The binder covered a surface formed mainly by loops, with neighboring strand and helix residues at its edges, on a protein-tyrosine-phosphatase from Burkholderiaceae. The binder itself was a 64-residue miniprotein with three helices. None of the designs was made or assayed, and all structures and effects on binding are predictions.

Target sequence: MIRNILVVCTGNLYRSPIAEALLQASLPDCEVRSAGLHAALGTLAPAVLKDMFAAQGLSRPHWAPWQIGAADVARADLLLVMEAAQKRELEKRFPAASGKTFLYGASAGGDIEDPHGGSVEMLRNCFEQIRSCVPGWVKRVDALNGARQHD

Starting binder sequence: MPLSPAMRELLKAILEYQAIAEASGRSPEALEKPYEKLRAKKKALKLSKAEIKRVQREVARRQQ

A model of the two together, with the target as the first chain:
Amino acid sequence: MIRNILVVCTGNLYRSPIAEALLQASLPDCEVRSAGLHAALGTLAPAVLKDMFAAQGLSRPHWAPWQIGAADVARADLLLVMEAAQKRELEKRFPAASGKTFLYGASAGGDIEDPHGGSVEMLRNCFEQIRSCVPGWVKRVDALNGARQHD
Amino acid sequence: MPLSPAMRELLKAILEYQAIAEASGRSPEALEKPYEKLRAKKKALKLSKAEIKRVQREVARRQQ
Repeated sequence: MIRNILVVCTGNLYRSPIAEALLQASLPDCEVRSAGLHAALGTLAPAVLKDMFAAQGLSRPHWAPWQIGAADVARADLLLVMEAAQKRELEKRFPAASGKTFLYGASAGGDIEDPHGGSVEMLRNCFEQIRSCVPGWVKRVDALNGARQHD
Repeated sequence: MPLSPAMRELLKAILEYQAIAEASGRSPEALEKPYEKLRAKKKALKLSKAEIKRVQREVARRQQ
């Protein structure tokens, strides 16, 4: 039974907050959270990202990057990382992550590239890449939970 | 290498913020003012990117 999903990237500023918001909107019976391996605490995401969420019908007035800890890993039924290197780092630091950590972009050819320090267009492409993976994860989670929400 | 006094102030502020977030279940409403307090502290301390990264690594170390 998958109820607690944790999405992880490095800074918890761009990739994992995007995936968190989009997955949560499509999995209302799950609790989706995000965290960073090296969270960018006190950093504000660019205003254009707020506009990208709004285009999807989502309001996210602010979020705070969260530094991942052992309790977060233990609580999660499913861990999703943006890069294969992050899977290795997460499982090394938290052995309890082994067996429940998967690459978020596996269906889209692998790693989701970090848009940090890049152009607005690079950030927009990252947003769309993450959005494109959502239906596949919804199907996998629904299948594992017996598809209770579908008729 | 030891953290400077300013870096220790940021570390304390981050840990305080995380305690509030944990206690509130990361509620956006509960985190609004604590987040702005953390942001203001970080800005006032005027730490370099390297200093901030060192503090963030110390937070990660304490969570292992």

Each variant carried one substitution in the binder and was compared with the parent sequence, meaning the best design up to that point.

## Variant 1: R39L

R39L, in helix 2, left predicted binding essentially unchanged. It exchanged a positive charge for a hydrophobic side chain, but neither the starting design nor the variant could be placed reliably on the target, so no contacts could be compared. R39 was kept.

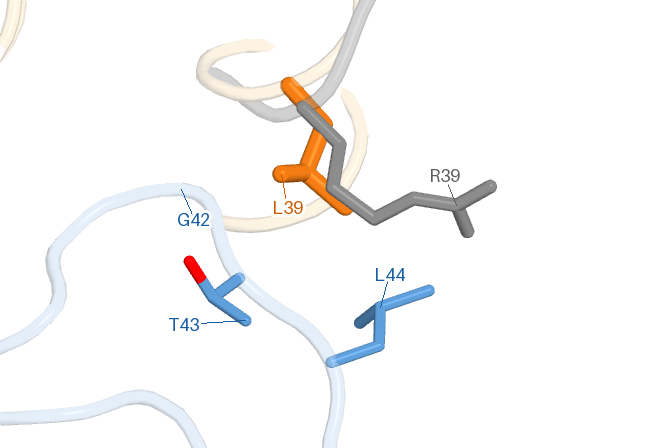
R39L is shown near target G42, T43 and L44, with the old side chain in gray, the new one in orange and target residues in blue. Here and below, any dashes link polar atoms that lie close in one sampled model; the text goes by what most predictions agree on, which may be fewer bonds.

## Variant 2: Y35F

Y35F, also in helix 2, was computed to be neutral. The binding mode remained uncertain, so the variant revealed little about the value of the tyrosine hydroxyl. Y35 was retained.

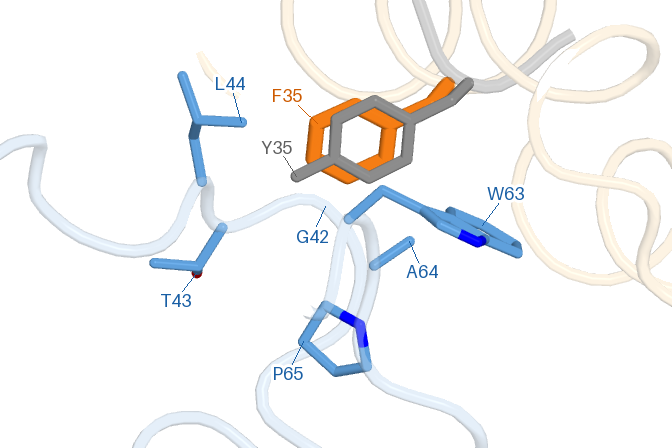
Y35F is shown with target G42, T43, L44, W63, A64 and P65.

## Variant 3: E22K

Computed binding stayed about level with E22K, a charge reversal in helix 1. Again there was no dependable model of the complex, and the starting design remained the parent sequence.

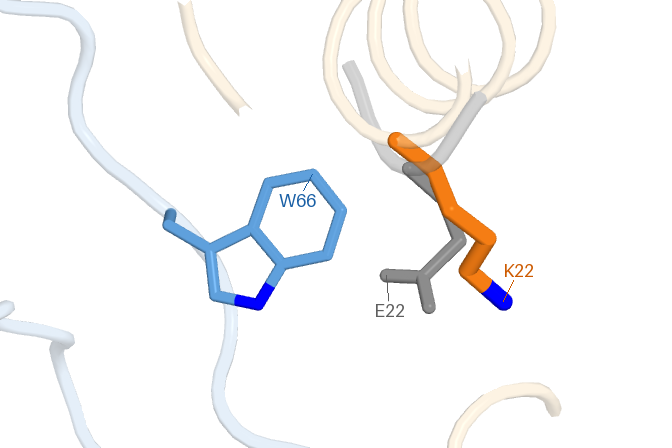
E22K is shown beside target W66.

## Variant 4: Q63R

Q63R, in helix 3, was predicted to improve binding. The binder now adopted a defined position, in which R63 formed a salt bridge with target D72, hydrogen-bonded to the backbone of target Q67 and packed against Q67 and G69. Its main chain also bonded to that of target A70. Arginine offers both reach and positive charge, which probably helped anchor the helix at this acidic spot. Q63R was carried forward.

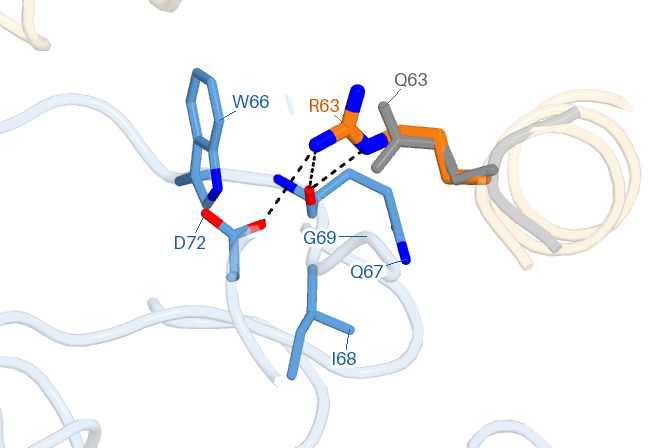
Q63R is shown with target W66, Q67, I68, G69 and D72.

## Variant 5: Q56R

Q56R, further back along helix 3, was expected to enhance affinity. Glutamine had hydrogen-bonded to the backbone of target A39. Arginine instead lay against target A40 and bonded to T43 and the backbone of L41. Binder Q18 gained packing on L41, while binder K42 lost its bond to the L41 backbone. The longer side chain, with its several hydrogen-bond donors, appeared to span this loop better. Q56R joined the parent sequence.

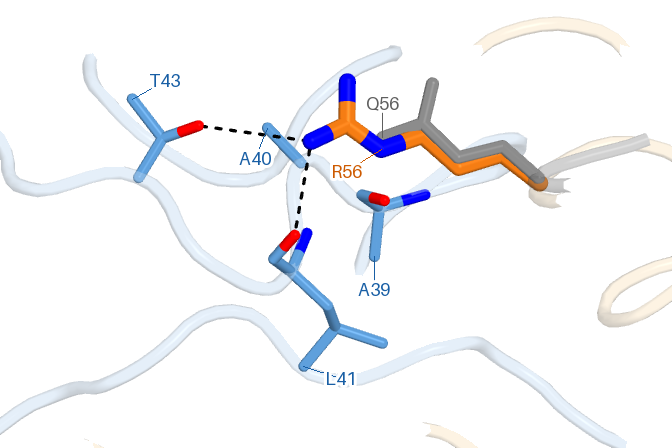
Q56R is shown with target A39, A40, L41 and T43.

## Variant 6: R26E

R26E, in the loop after helix 1, had no appreciable effect on predicted affinity. Arginine had sat near the like charge of target R33, but had also bonded to the backbone of S34 and packed on W66. Glutamate traded these contacts for a salt bridge with R33. Binder Q18 also lost packing on target W66 and Q67, and binder R63 on target G69. The losses may have canceled the better charge pairing, and R26 was kept.

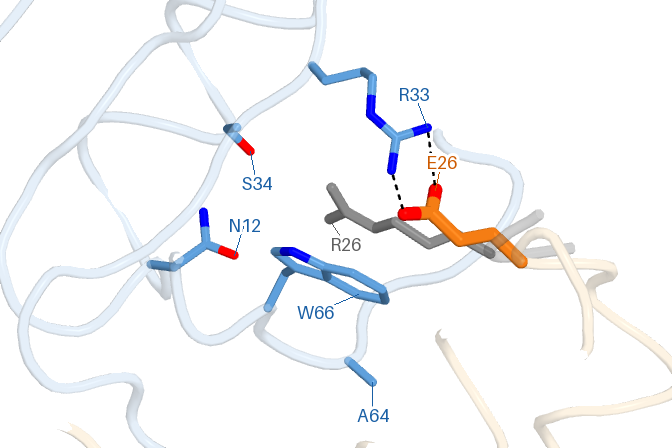
R26E is shown with target N12, R33, S34, A64 and W66.

## Variant 7: R63Q

The reversion R63Q was computed to be unfavorable. Glutamine preserved packing on target Q67 and the main-chain bond to A70, but lost the D72 salt bridge, the bond to the Q67 backbone and the contact with G69. This supported the inference that the arginine side chain mattered even with R56 present. R63 stayed.

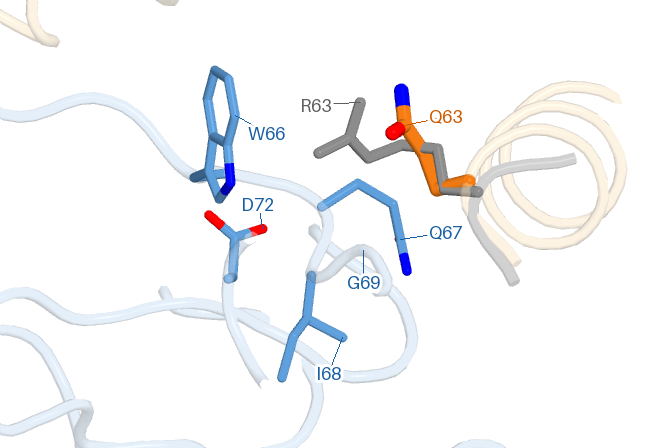
R63Q is shown with target W66, Q67, I68, G69 and D72.

## Variant 8: Q18K

Q18K, in helix 1, was predicted to impair binding. Glutamine had packed against target L41, W66 and Q67 and hydrogen-bonded to the Q67 backbone, whereas lysine only grazed Q67. Binder R63 also lost its contacts with target Q67 and G69, although binder R26 gained a salt bridge with target D72. A neutral amide probably suited this partly hydrophobic site better than a positive charge close to R63. The substitution was discarded.

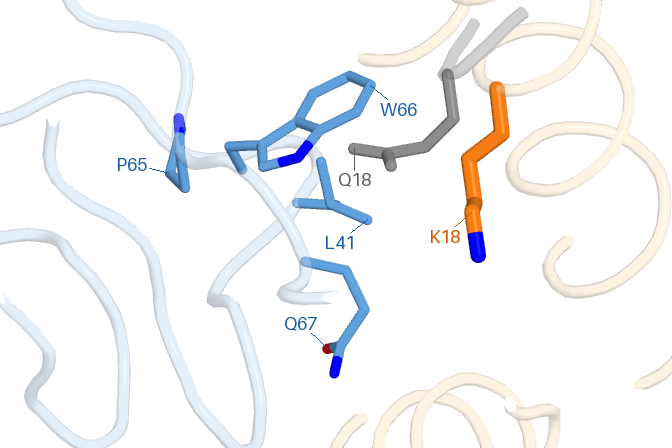
Q18K is shown with target L41, P65, W66 and Q67.

## Variant 9: E22Q

With E22Q, computed binding barely moved. Both side chains packed on target W66, suggesting that this contact did not require a negative charge. Binder Y17 and Y35 gained packing on target A64 and H62, respectively, without evident benefit. The parent sequence kept E22.

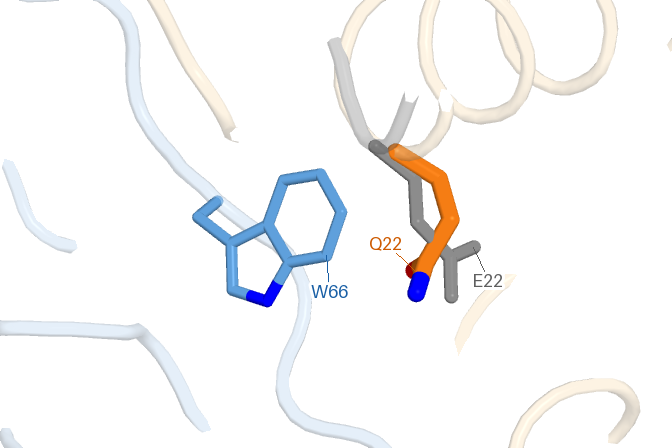
E22Q is shown beside target W66.

## Variant 10: E22W

E22W was expected to reduce affinity. Tryptophan maintained the contact with target W66 and reached A71, while binder A60 and R63 gained packing on target Q67 and W66, respectively. However, binder Y17 and Q18 lost contact with target L41, and Q18 no longer packed on Q67. Since glutamine had been tolerated, the likely cause was bulk that disturbed the seating of helix 1. E22 was again retained.

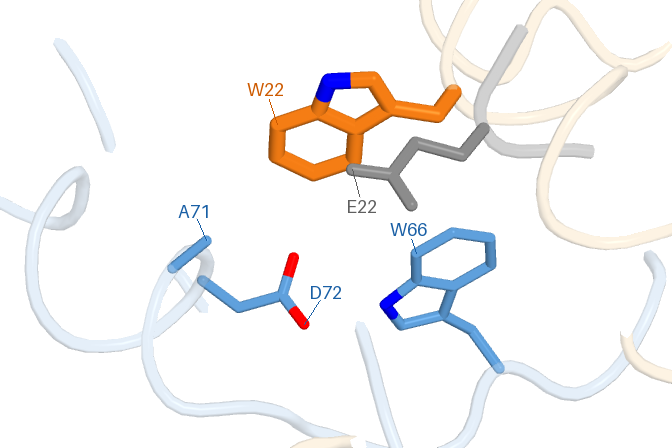
E22W is shown with target W66, A71 and D72.

## Variant 11: K42Y

Computed binding went down sharply with K42Y, in helix 2. Lysine had packed on target G42 and hydrogen-bonded to T43. Tyrosine bonded to the G42 backbone and packed on L44, and the binder shifted on the target. Binder I14, Y17 and Q18 all lost contact with target L41, while I14, Y17 and Y35 picked up target G42, A64 and W63, respectively. The rigid ring apparently could not fit where the flexible lysine had lain without displacing helix 1 from L41. The variant was dropped.

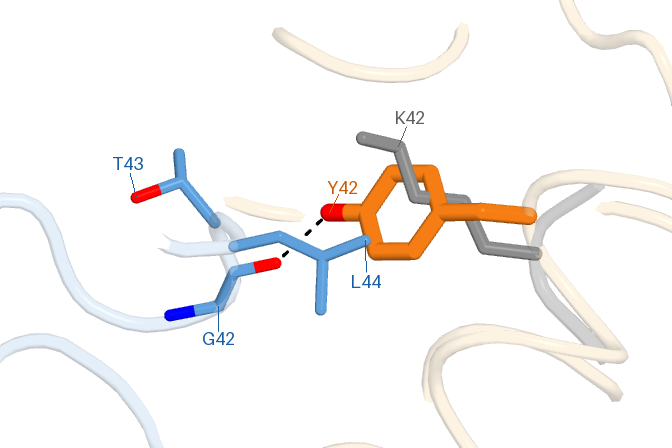
K42Y is shown with target G42, T43 and L44, with the old binder superimposed on the new pose.

## Variant 12: I14M

I14M, in helix 1, was predicted to improve binding substantially. Both residues packed on target L41, and the only change elsewhere was that binder Q18 lost its packing on that leucine, so the contacts did not explain the gain. Methionine, being unbranched and flexible, may have fitted around L41 more closely, and it is generally more compatible with a helix than isoleucine. I14M was carried forward.

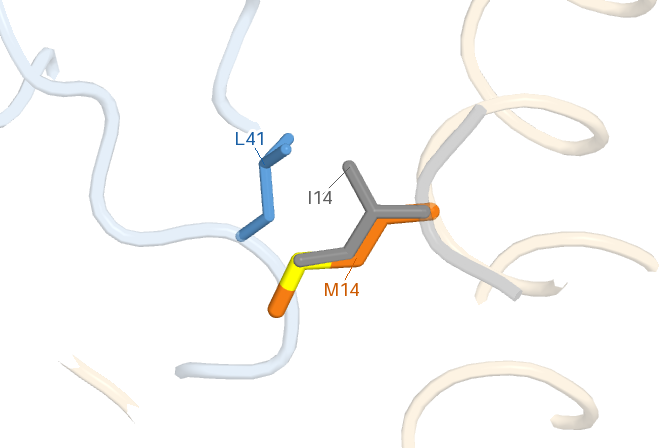
I14M is shown beside target L41.

## Variant 13: R56H

R56H was computed to be strongly unfavorable. Histidine packed on target A40 and L41 but lost the hydrogen bonds to T43 and the L41 backbone, bonding instead to the A39 backbone as glutamine had. Binder K42 moved its hydrogen bond from the backbone of target G42 to that of L41, and binder Y35 gained packing on L41. Both shorter residues tried here thus missed the bonds made by arginine, pointing to a need for its reach and possibly its charge. R56 was kept.

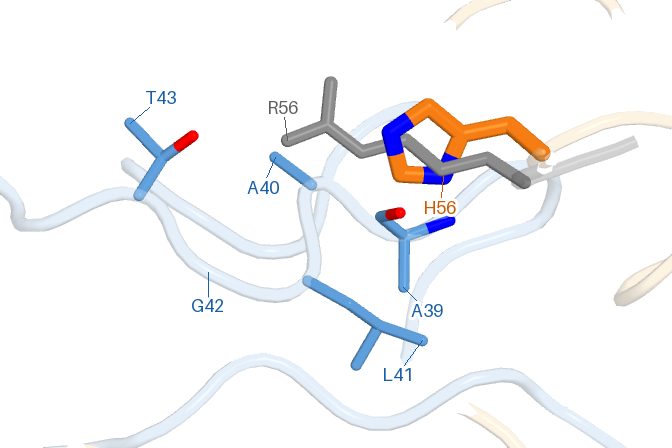
R56H is shown with target A39, A40, L41, G42 and T43.

## Variant 14: L31I

Computed binding went up with L31I, in helix 2. Leucine had made only marginal contact with target W63, whereas isoleucine packed against target H62. The two residues are isomers, so the benefit probably came from shape, with the earlier branch point placing nonpolar surface against the histidine. L31I entered the parent sequence.

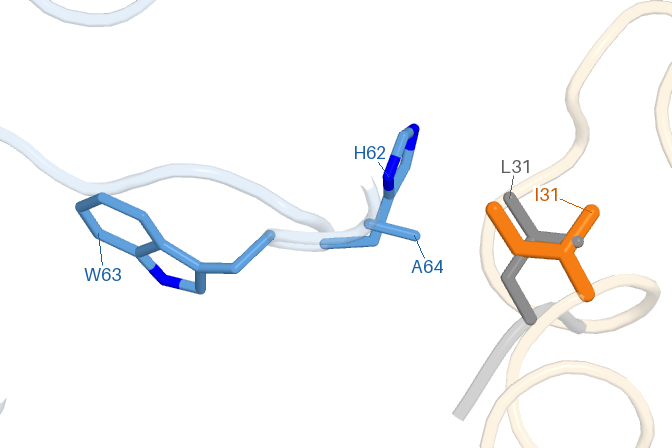
L31I is shown with target H62, W63 and A64.

## Variant 15: Y17F

Y17F, in helix 1, was expected to leave affinity about the same. Phenylalanine preserved the packing on target L41 and added contact with A64. The ring therefore seemed sufficient at this position, with little contribution from the hydroxyl. Y17 was retained.

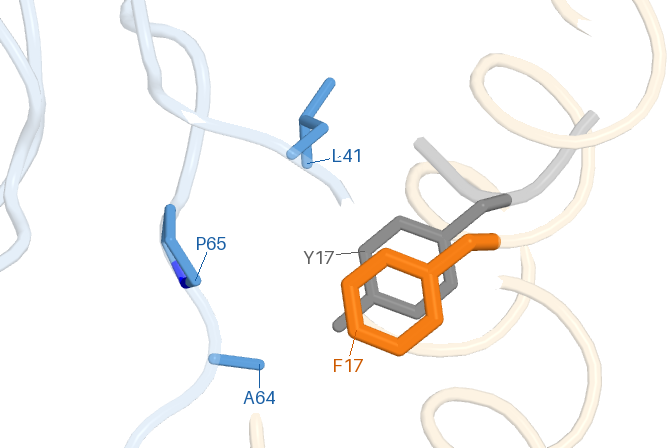
Y17F is shown with target L41, A64 and P65.

## Variant 16: V59F

V59F, in helix 3, was predicted to impair binding. Valine had packed on target Q67, and phenylalanine extended to L41 as well. Binder I31 gained contact with target W63, and binder Y35 with target A40 and L41. However, binder Q18 lost both its packing and its hydrogen bond at target Q67, and binder G25 lost its backbone bond to target R33. The larger ring probably crowded Q18 out of place, and V59 was kept.

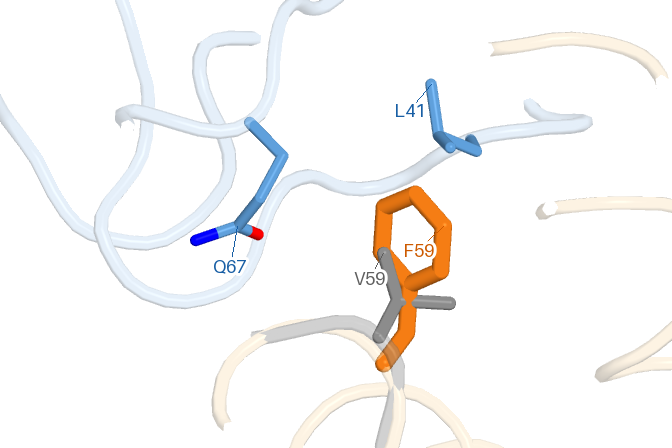
V59F is shown with target L41 and Q67.

## Final design

The best design was variant 14, which combined I14M/L31I/Q56R/Q63R. It was predicted to bind far better than the starting design, and its interface was modeled with confidence.

Final binder sequence: MPLSPAMRELLKAMLEYQAIAEASGRSPEAIEKPYEKLRAKKKALKLSKAEIKRVRREVARRRQ

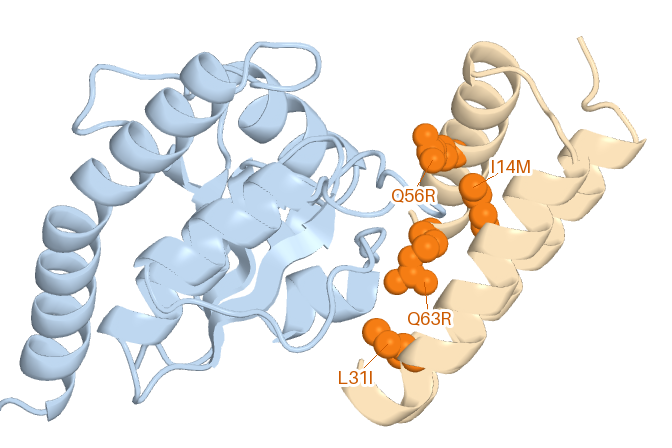
The final complex is shown with the target in pale blue, the binder in pale orange and the side chains that differ from the start as orange spheres.

## What the predictions favored

The predictions favored nonpolar packing around target L41, supplied in the final model by binder M14, Y17, Q18 and L38. Methionine was much preferred to isoleucine at binder position 14, and either tyrosine or phenylalanine served at 17. Binder position 18 favored glutamine over lysine, probably because it could pack between target L41, W66 and Q67 while bonding to the Q67 backbone.

Helix 3 called for long, positively charged hydrogen-bond donors: arginine at 56 for target T43 and the L41 backbone, and arginine at 63 for target D72 and the Q67 backbone. Between them, the compact V59 suited target Q67. On helix 2, the predictions favored isoleucine at 31 against target H62 and a flexible lysine at 42 against target G42. Binder Y35 and R39 also lay along the target loop from G42 to L44, but their substitutions had been tried only while the binding mode was uncertain, leaving their requirements open.

Charge mattered little at binder position 22, and reversing it at 26 brought no net gain. The changes to avoid were shorter side chains at binder positions 56 and 63, lysine at 18, and large aromatic residues at 22, 42 and 59. Each of those rings added a contact of its own while neighboring residues lost theirs at target L41 or Q67, and computed binding went down.